Side-chain swaps in a nanobody designed against a Bacillota mRNA interferase

The target, an mRNA interferase from Bacillota: MKRGEVYLADLSPVQGSEQGGKRPVVIIQNNVGNRHSPTVIVAAITGKINKAKIPTHVEISKEAYKLDMDSVILLEQIRTVDKTRLQEKLTYLDEDKMREVNEALKVSLELEPKKKRKKNKTNRK

The starting nanobody (VHH): QVQLQESGGGLVQAGGSLRLTCALSERIDSFDLLGWFRQPPGKEREFVASLSVDGGRTHYTDSVKGRFTISRDNAENTLYLQMNSLKTEDTAVYYCAAFIFGLRSSEPYKEYWGQGTQVTVSS

The site combines target strand residues R23, A44, T46, H57 and L74 with the loop from I49 to T56, the loop pair E76 and Q77, and helical V107 and S108. The binder's CDR3 lies across the strands, CDR1 and CDR2 meet the E76 and Q77 region, and framework aromatics cover target A52, I54 and P55. Numbering runs sequentially along each chain and follows no antibody scheme.

All structures and changes in binding here come from computation, not experiment. Each variant swaps residues in the binder and is compared with the parent, the best design up to that point.

1. R57E/S106R ranks lower than the starting design, which remains the parent. Binder R57, in CDR2, hydrogen-bonds to the backbone of target E76, while S106, in CDR3, only grazes target R23. The variant cannot be placed reliably on the target, so its contacts are unknown. Each swap could bring like charges together, glutamate near E76 and arginine near R23, but their effects cannot be separated.

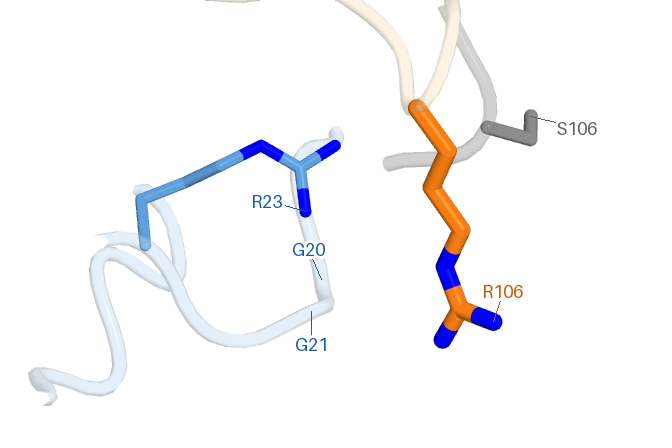
S106R overlaid on the parent's pose, with the old side chain gray, the new one orange, and target G20, G21 and R23 blue. Throughout, dashed lines are the polar contacts of just the one model drawn; only those that persist from model to model count as bonds in the text.

2. R104S is predicted to diminish binding and is dropped. Binder R104, in CDR3, has no persistent contact with the target, and the serine variant has no dependable binding geometry. The swap removes a long, positively charged side chain, but the contacts do not explain why that matters.

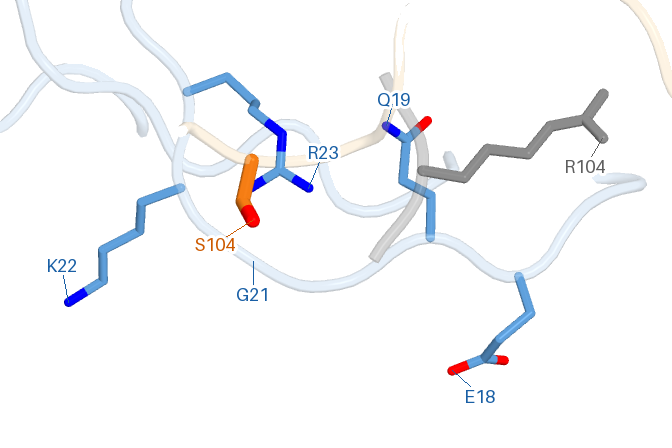
R104S overlaid on the parent's pose, near target E18, Q19, K22 and R23.

3. L33D is expected to be a weaker binder, so the parent stays. Binder L33, in CDR1, rests against target E76, and the aspartate variant has no trustworthy placement. Leucine can lie along the carbon portion of a glutamate side chain, whereas aspartate probably gives up that nonpolar contact and adds charge repulsion.

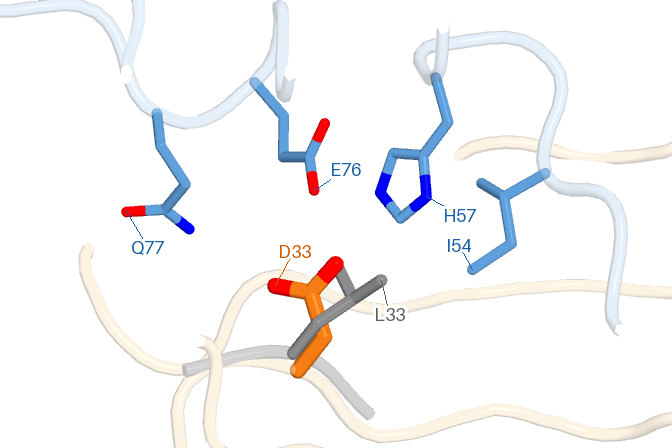
L33D with target I54, H57, E76 and Q77.

4. L33G ranks lower and is set aside. Glycine removes the binder side chain that meets target E76, and the modelled complex becomes uncertain. No charge is introduced, so repulsion cannot be the whole story at this position. Lost packing or a more flexible CDR1 could account for this result.

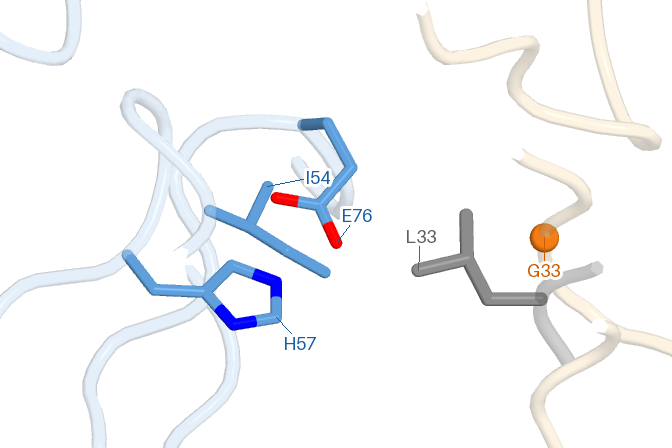
L33G with target I54, H57 and E76.

5. L33N is predicted to diminish binding, and leucine is retained. Asparagine is neutral and roughly leucine's size, yet the variant yields no reliable arrangement in which to check the contact with target E76. Together with aspartate and glycine, it suggests that this CDR1 position needs nonpolar surface as well as volume.

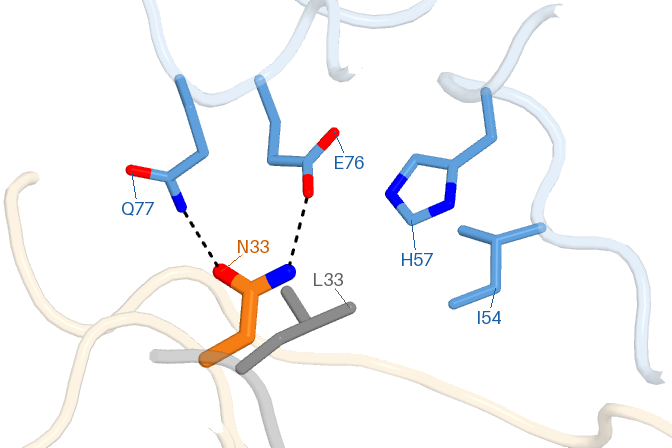
L33N beside target I54, H57, E76 and Q77.

6. L33I/Y109H ranks lower, and neither swap is kept. In the parent, L33 meets target E76, and Y109 of CDR3 lies against target T46 and I49. The variant's contacts are unresolved. Isoleucine stays nonpolar but branches closer to the backbone, while histidine offers a smaller, more polar ring than tyrosine. Either change could disturb the fit.

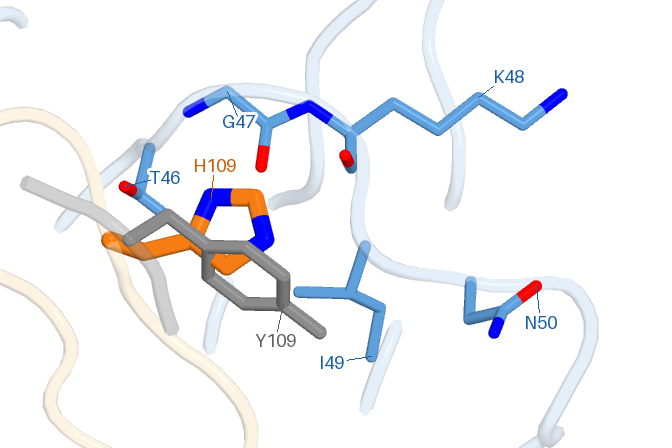
Y109H with the target stretch from T46 to N50.

7. S52N/F101M is expected to be a weaker binder, leaving the parent unchanged. Binder S52, in CDR2, only skims target E76 and Q77. Binder F101, in CDR3, nestles among target T46, H57, L74 and Q77 and hydrogen-bonds to T46 through its own backbone. The variant has no convincing placement. Flexible methionine may fill that space less well than a flat ring, although the larger residue at 52 could also be responsible.

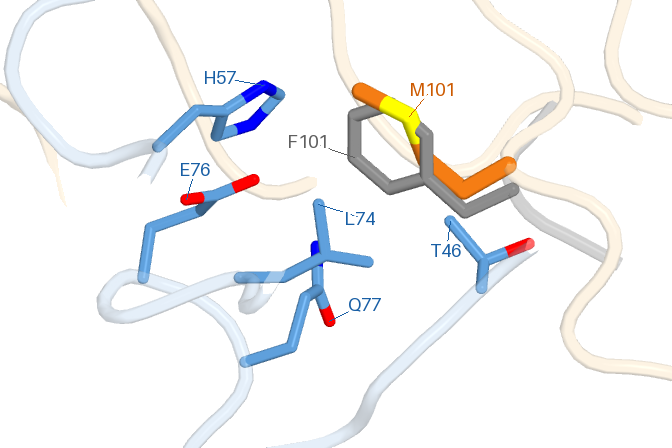
F101M among target T46, H57, L74, E76 and Q77.

8. Y109K is predicted to boost binding and becomes the parent. The binder's tyrosine lies against target T46 and I49, whereas the lysine lies against T46 and G47. Lysine has a slender hydrocarbon stem beneath its charged tip, which may follow this strand more comfortably than a rigid ring does. No salt bridge appears for it, so the contacts give no grounds for crediting the charge.

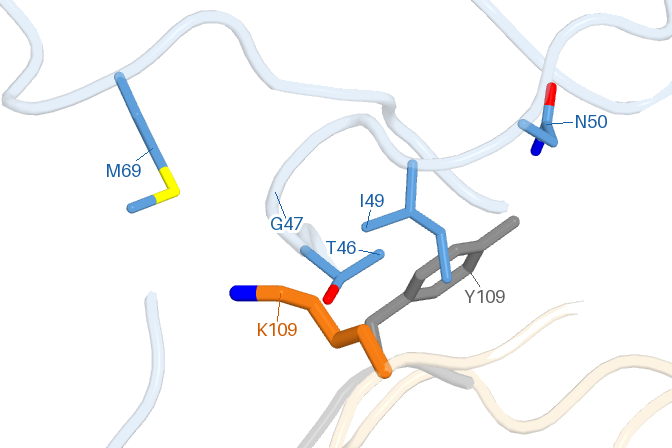
Y109K with target T46, G47, I49, N50 and M69.

9. R104D ranks far lower than the new parent and is discarded. Binder R104 now brushes target R23, and the aspartate variant cannot be positioned with confidence. An acid near a target arginine might look attractive, but both serine and aspartate do worse here. Arginine may help shape CDR3, though its slight contact with the target leaves the large drop unexplained.

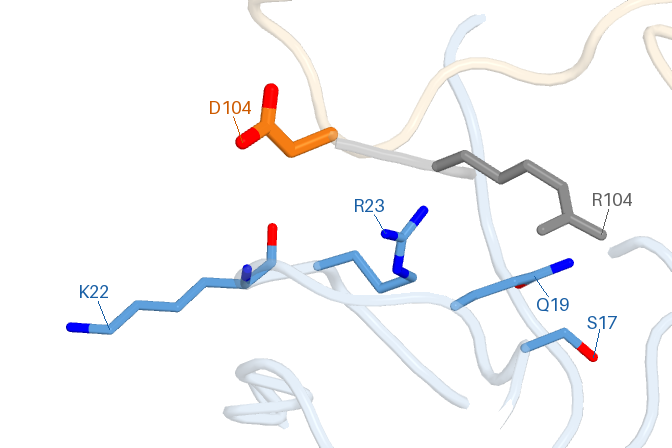
R104D overlaid on the parent's pose, near target S17, Q19, K22 and R23.

10. F99I is predicted to diminish binding and is not carried forward. Binder F99, in CDR3, presses against target I54, while the isoleucine meets I49 instead. Binder K109 gains a contact with target K48, but CDR1 loses both the backbone hydrogen bond from D32 to target Q77 and the packing of L33 against target E76. The ring may therefore help seat the nanobody so that CDR1 can reach its partners.

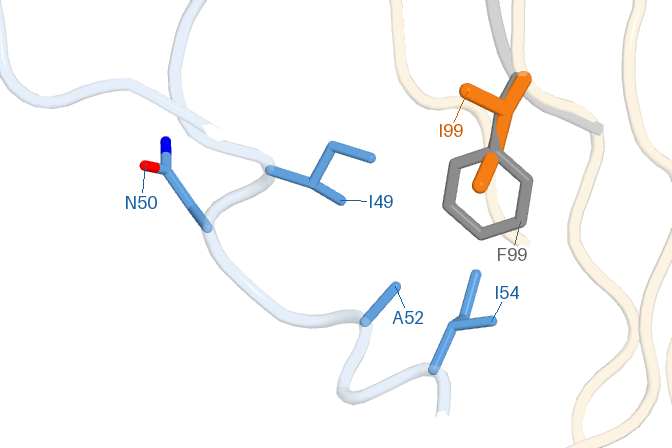
F99I with target I49, N50, A52 and I54.

11. K109F/E111L is expected to be a much weaker binder, so the parent stands. In CDR3, K109 runs along target T46 and G47, and E111 hydrogen-bonds to the backbone of target N50. No reliable complex emerges for the variant. Leucine's side chain cannot make that bond, and phenylalanine restores a ring where lysine outranks tyrosine. Both are plausible costs, but their shares are unknown.

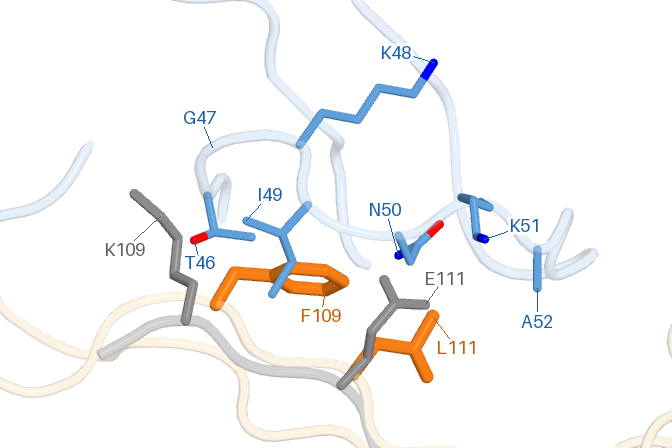
K109F/E111L overlaid on the parent's pose, along target T46 to A52.

12. L33Y ranks far lower and is rejected. In this parent, binder L33 touches both target I54 and E76, while the tyrosine variant's placement is uncertain. The large ring may simply not fit between them. With smaller and more polar replacements also ranking lower, the position seems to favor leucine's combination of moderate size and nonpolar character.

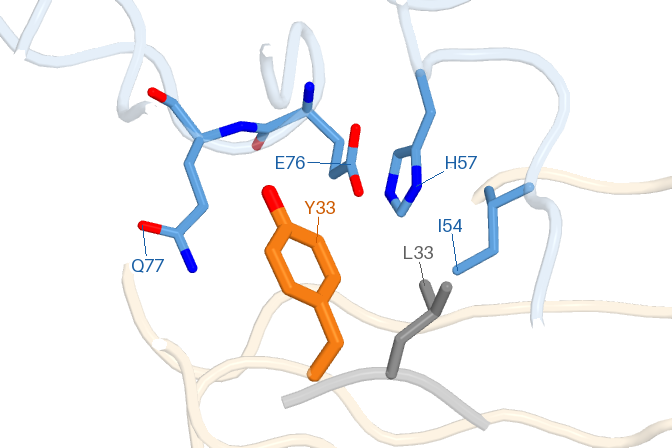
L33Y with target I54, H57, E76 and Q77.

13. F101D is predicted to diminish binding sharply, and phenylalanine stays. The binder's ring sits against target H57, L74 and Q77, with its backbone bonded to T46. The variant has no dependable fit. Aspartate could in principle keep a backbone bond, but it probably leaves L74 poorly covered and puts a charge where shedding water is costly.

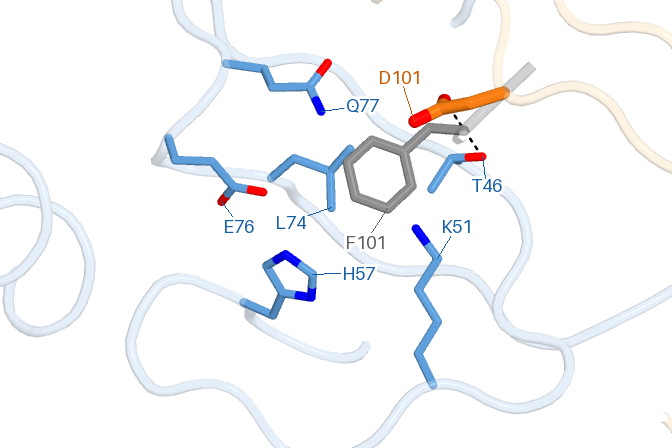
F101D among target T46, H57, L74, E76 and Q77.

14. H59V/L103I ranks higher, and both swaps join Y109K in the parent. Binder H59, in CDR2, contacts target V107 and S108 and hydrogen-bonds to the S108 backbone, whereas valine rests against target T56. In CDR3, I103 keeps leucine's contacts with target A44 and Q77, and S105 gains a backbone hydrogen bond to target R23. A small adjustment of CDR3 may outweigh the lost helix contacts, or valine may suit its surroundings better. Neither swap is tested alone, so the credit belongs to the pair.

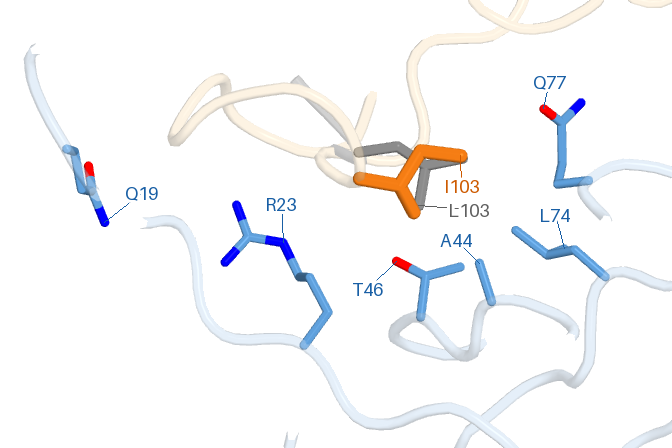
L103I with target R23, A44, T46, L74 and Q77.

15. S106I ranks about level with the parent and is not adopted. Binder S106 makes only glancing contact with target R23, while isoleucine reaches target Q19. Meanwhile, binder K109 loses a contact with target I49 that it has in the current parent. The gain and loss may cancel, or this part of CDR3 may contribute little.

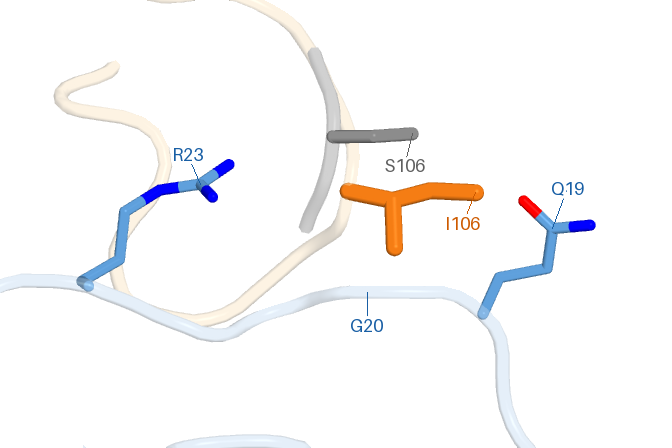
S106I with target Q19, G20 and R23.

16. S52T is expected to be a stronger binder and becomes the parent. The CDR2 serine hardly reaches target E76 and Q77, whereas threonine settles against E76. Threonine keeps the hydroxyl and adds a methyl group, which plausibly closes a small gap. The earlier asparagine here came with F101M, so it cannot show how much more bulk would fit.

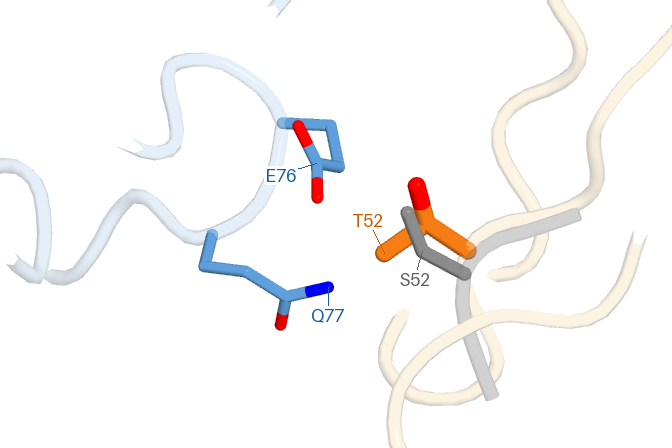
S52T with target E76 and Q77.

17. F101L is predicted to diminish binding, so the parent is kept. Binder F101 contacts target T46, I49, H57, L74 and Q77. Leucine preserves the backbone hydrogen bond to T46 and the packing against L74 and Q77, but no longer lies against T46, I49 or H57. Being nonpolar is apparently not enough, and the ring's breadth seems necessary to span this patch.

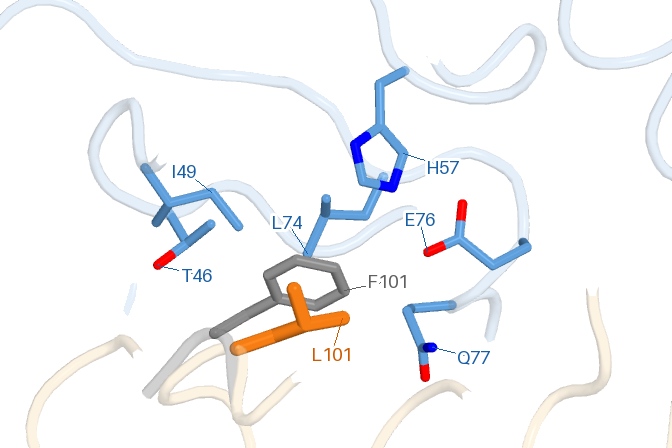
F101L among target T46, I49, H57, L74 and Q77.

The best design overall is variant 16, which carries S52T/H59V/L103I/Y109K. It ranks far higher than the start, and its interface is predicted with confidence.

Its sequence: QVQLQESGGGLVQAGGSLRLTCALSERIDSFDLLGWFRQPPGKEREFVASLTVDGGRTVYTDSVKGRFTISRDNAENTLYLQMNSLKTEDTAVYYCAAFIFGIRSSEPKKEYWGQGTQVTVSS

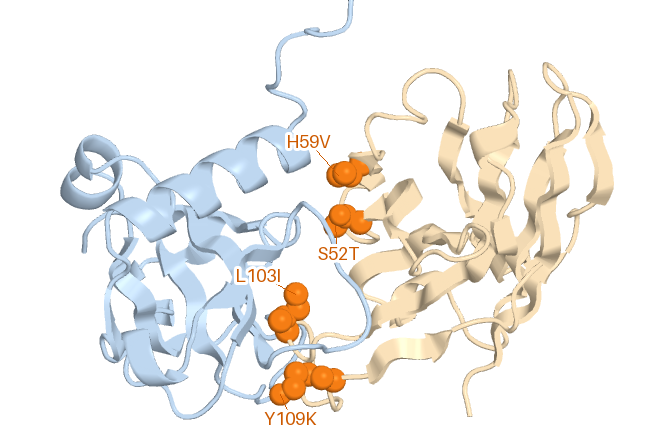
The final complex, with the target pale blue, the binder pale orange and the side chains of S52T/H59V/L103I/Y109K as orange spheres.

Against this target, the predictions favor an aromatic core. Binder F101 spans the patch around target T46, H57 and L74, and F99 covers target I54. Framework F37, F47 and W113 enclose target A52, I54 and P55, although no variant tests them. Around this core, the backbones of binder D32, F101, G102 and S105 hydrogen-bond to target Q77, T46 and R23, and binder R57 bonds to the backbone of target E76.

Beside the core, the predictions favor modest, close-fitting side chains: leucine at binder 33 and threonine at 52 against target E76, and lysine at 109 along target T46 and G47. Valine at 59 and isoleucine at 103 are favored as a pair, though only I103 shows steady contacts in the final model, with target R23, A44 and Q77.

The predictions argue against trading the rings at binder 99 or 101 for smaller side chains, making 33 tiny, polar or bulky, and replacing R104 with serine or aspartate despite its sparse contacts. They also disfavor the paired charge changes R57E/S106R and the paired nonpolar swaps K109F/E111L.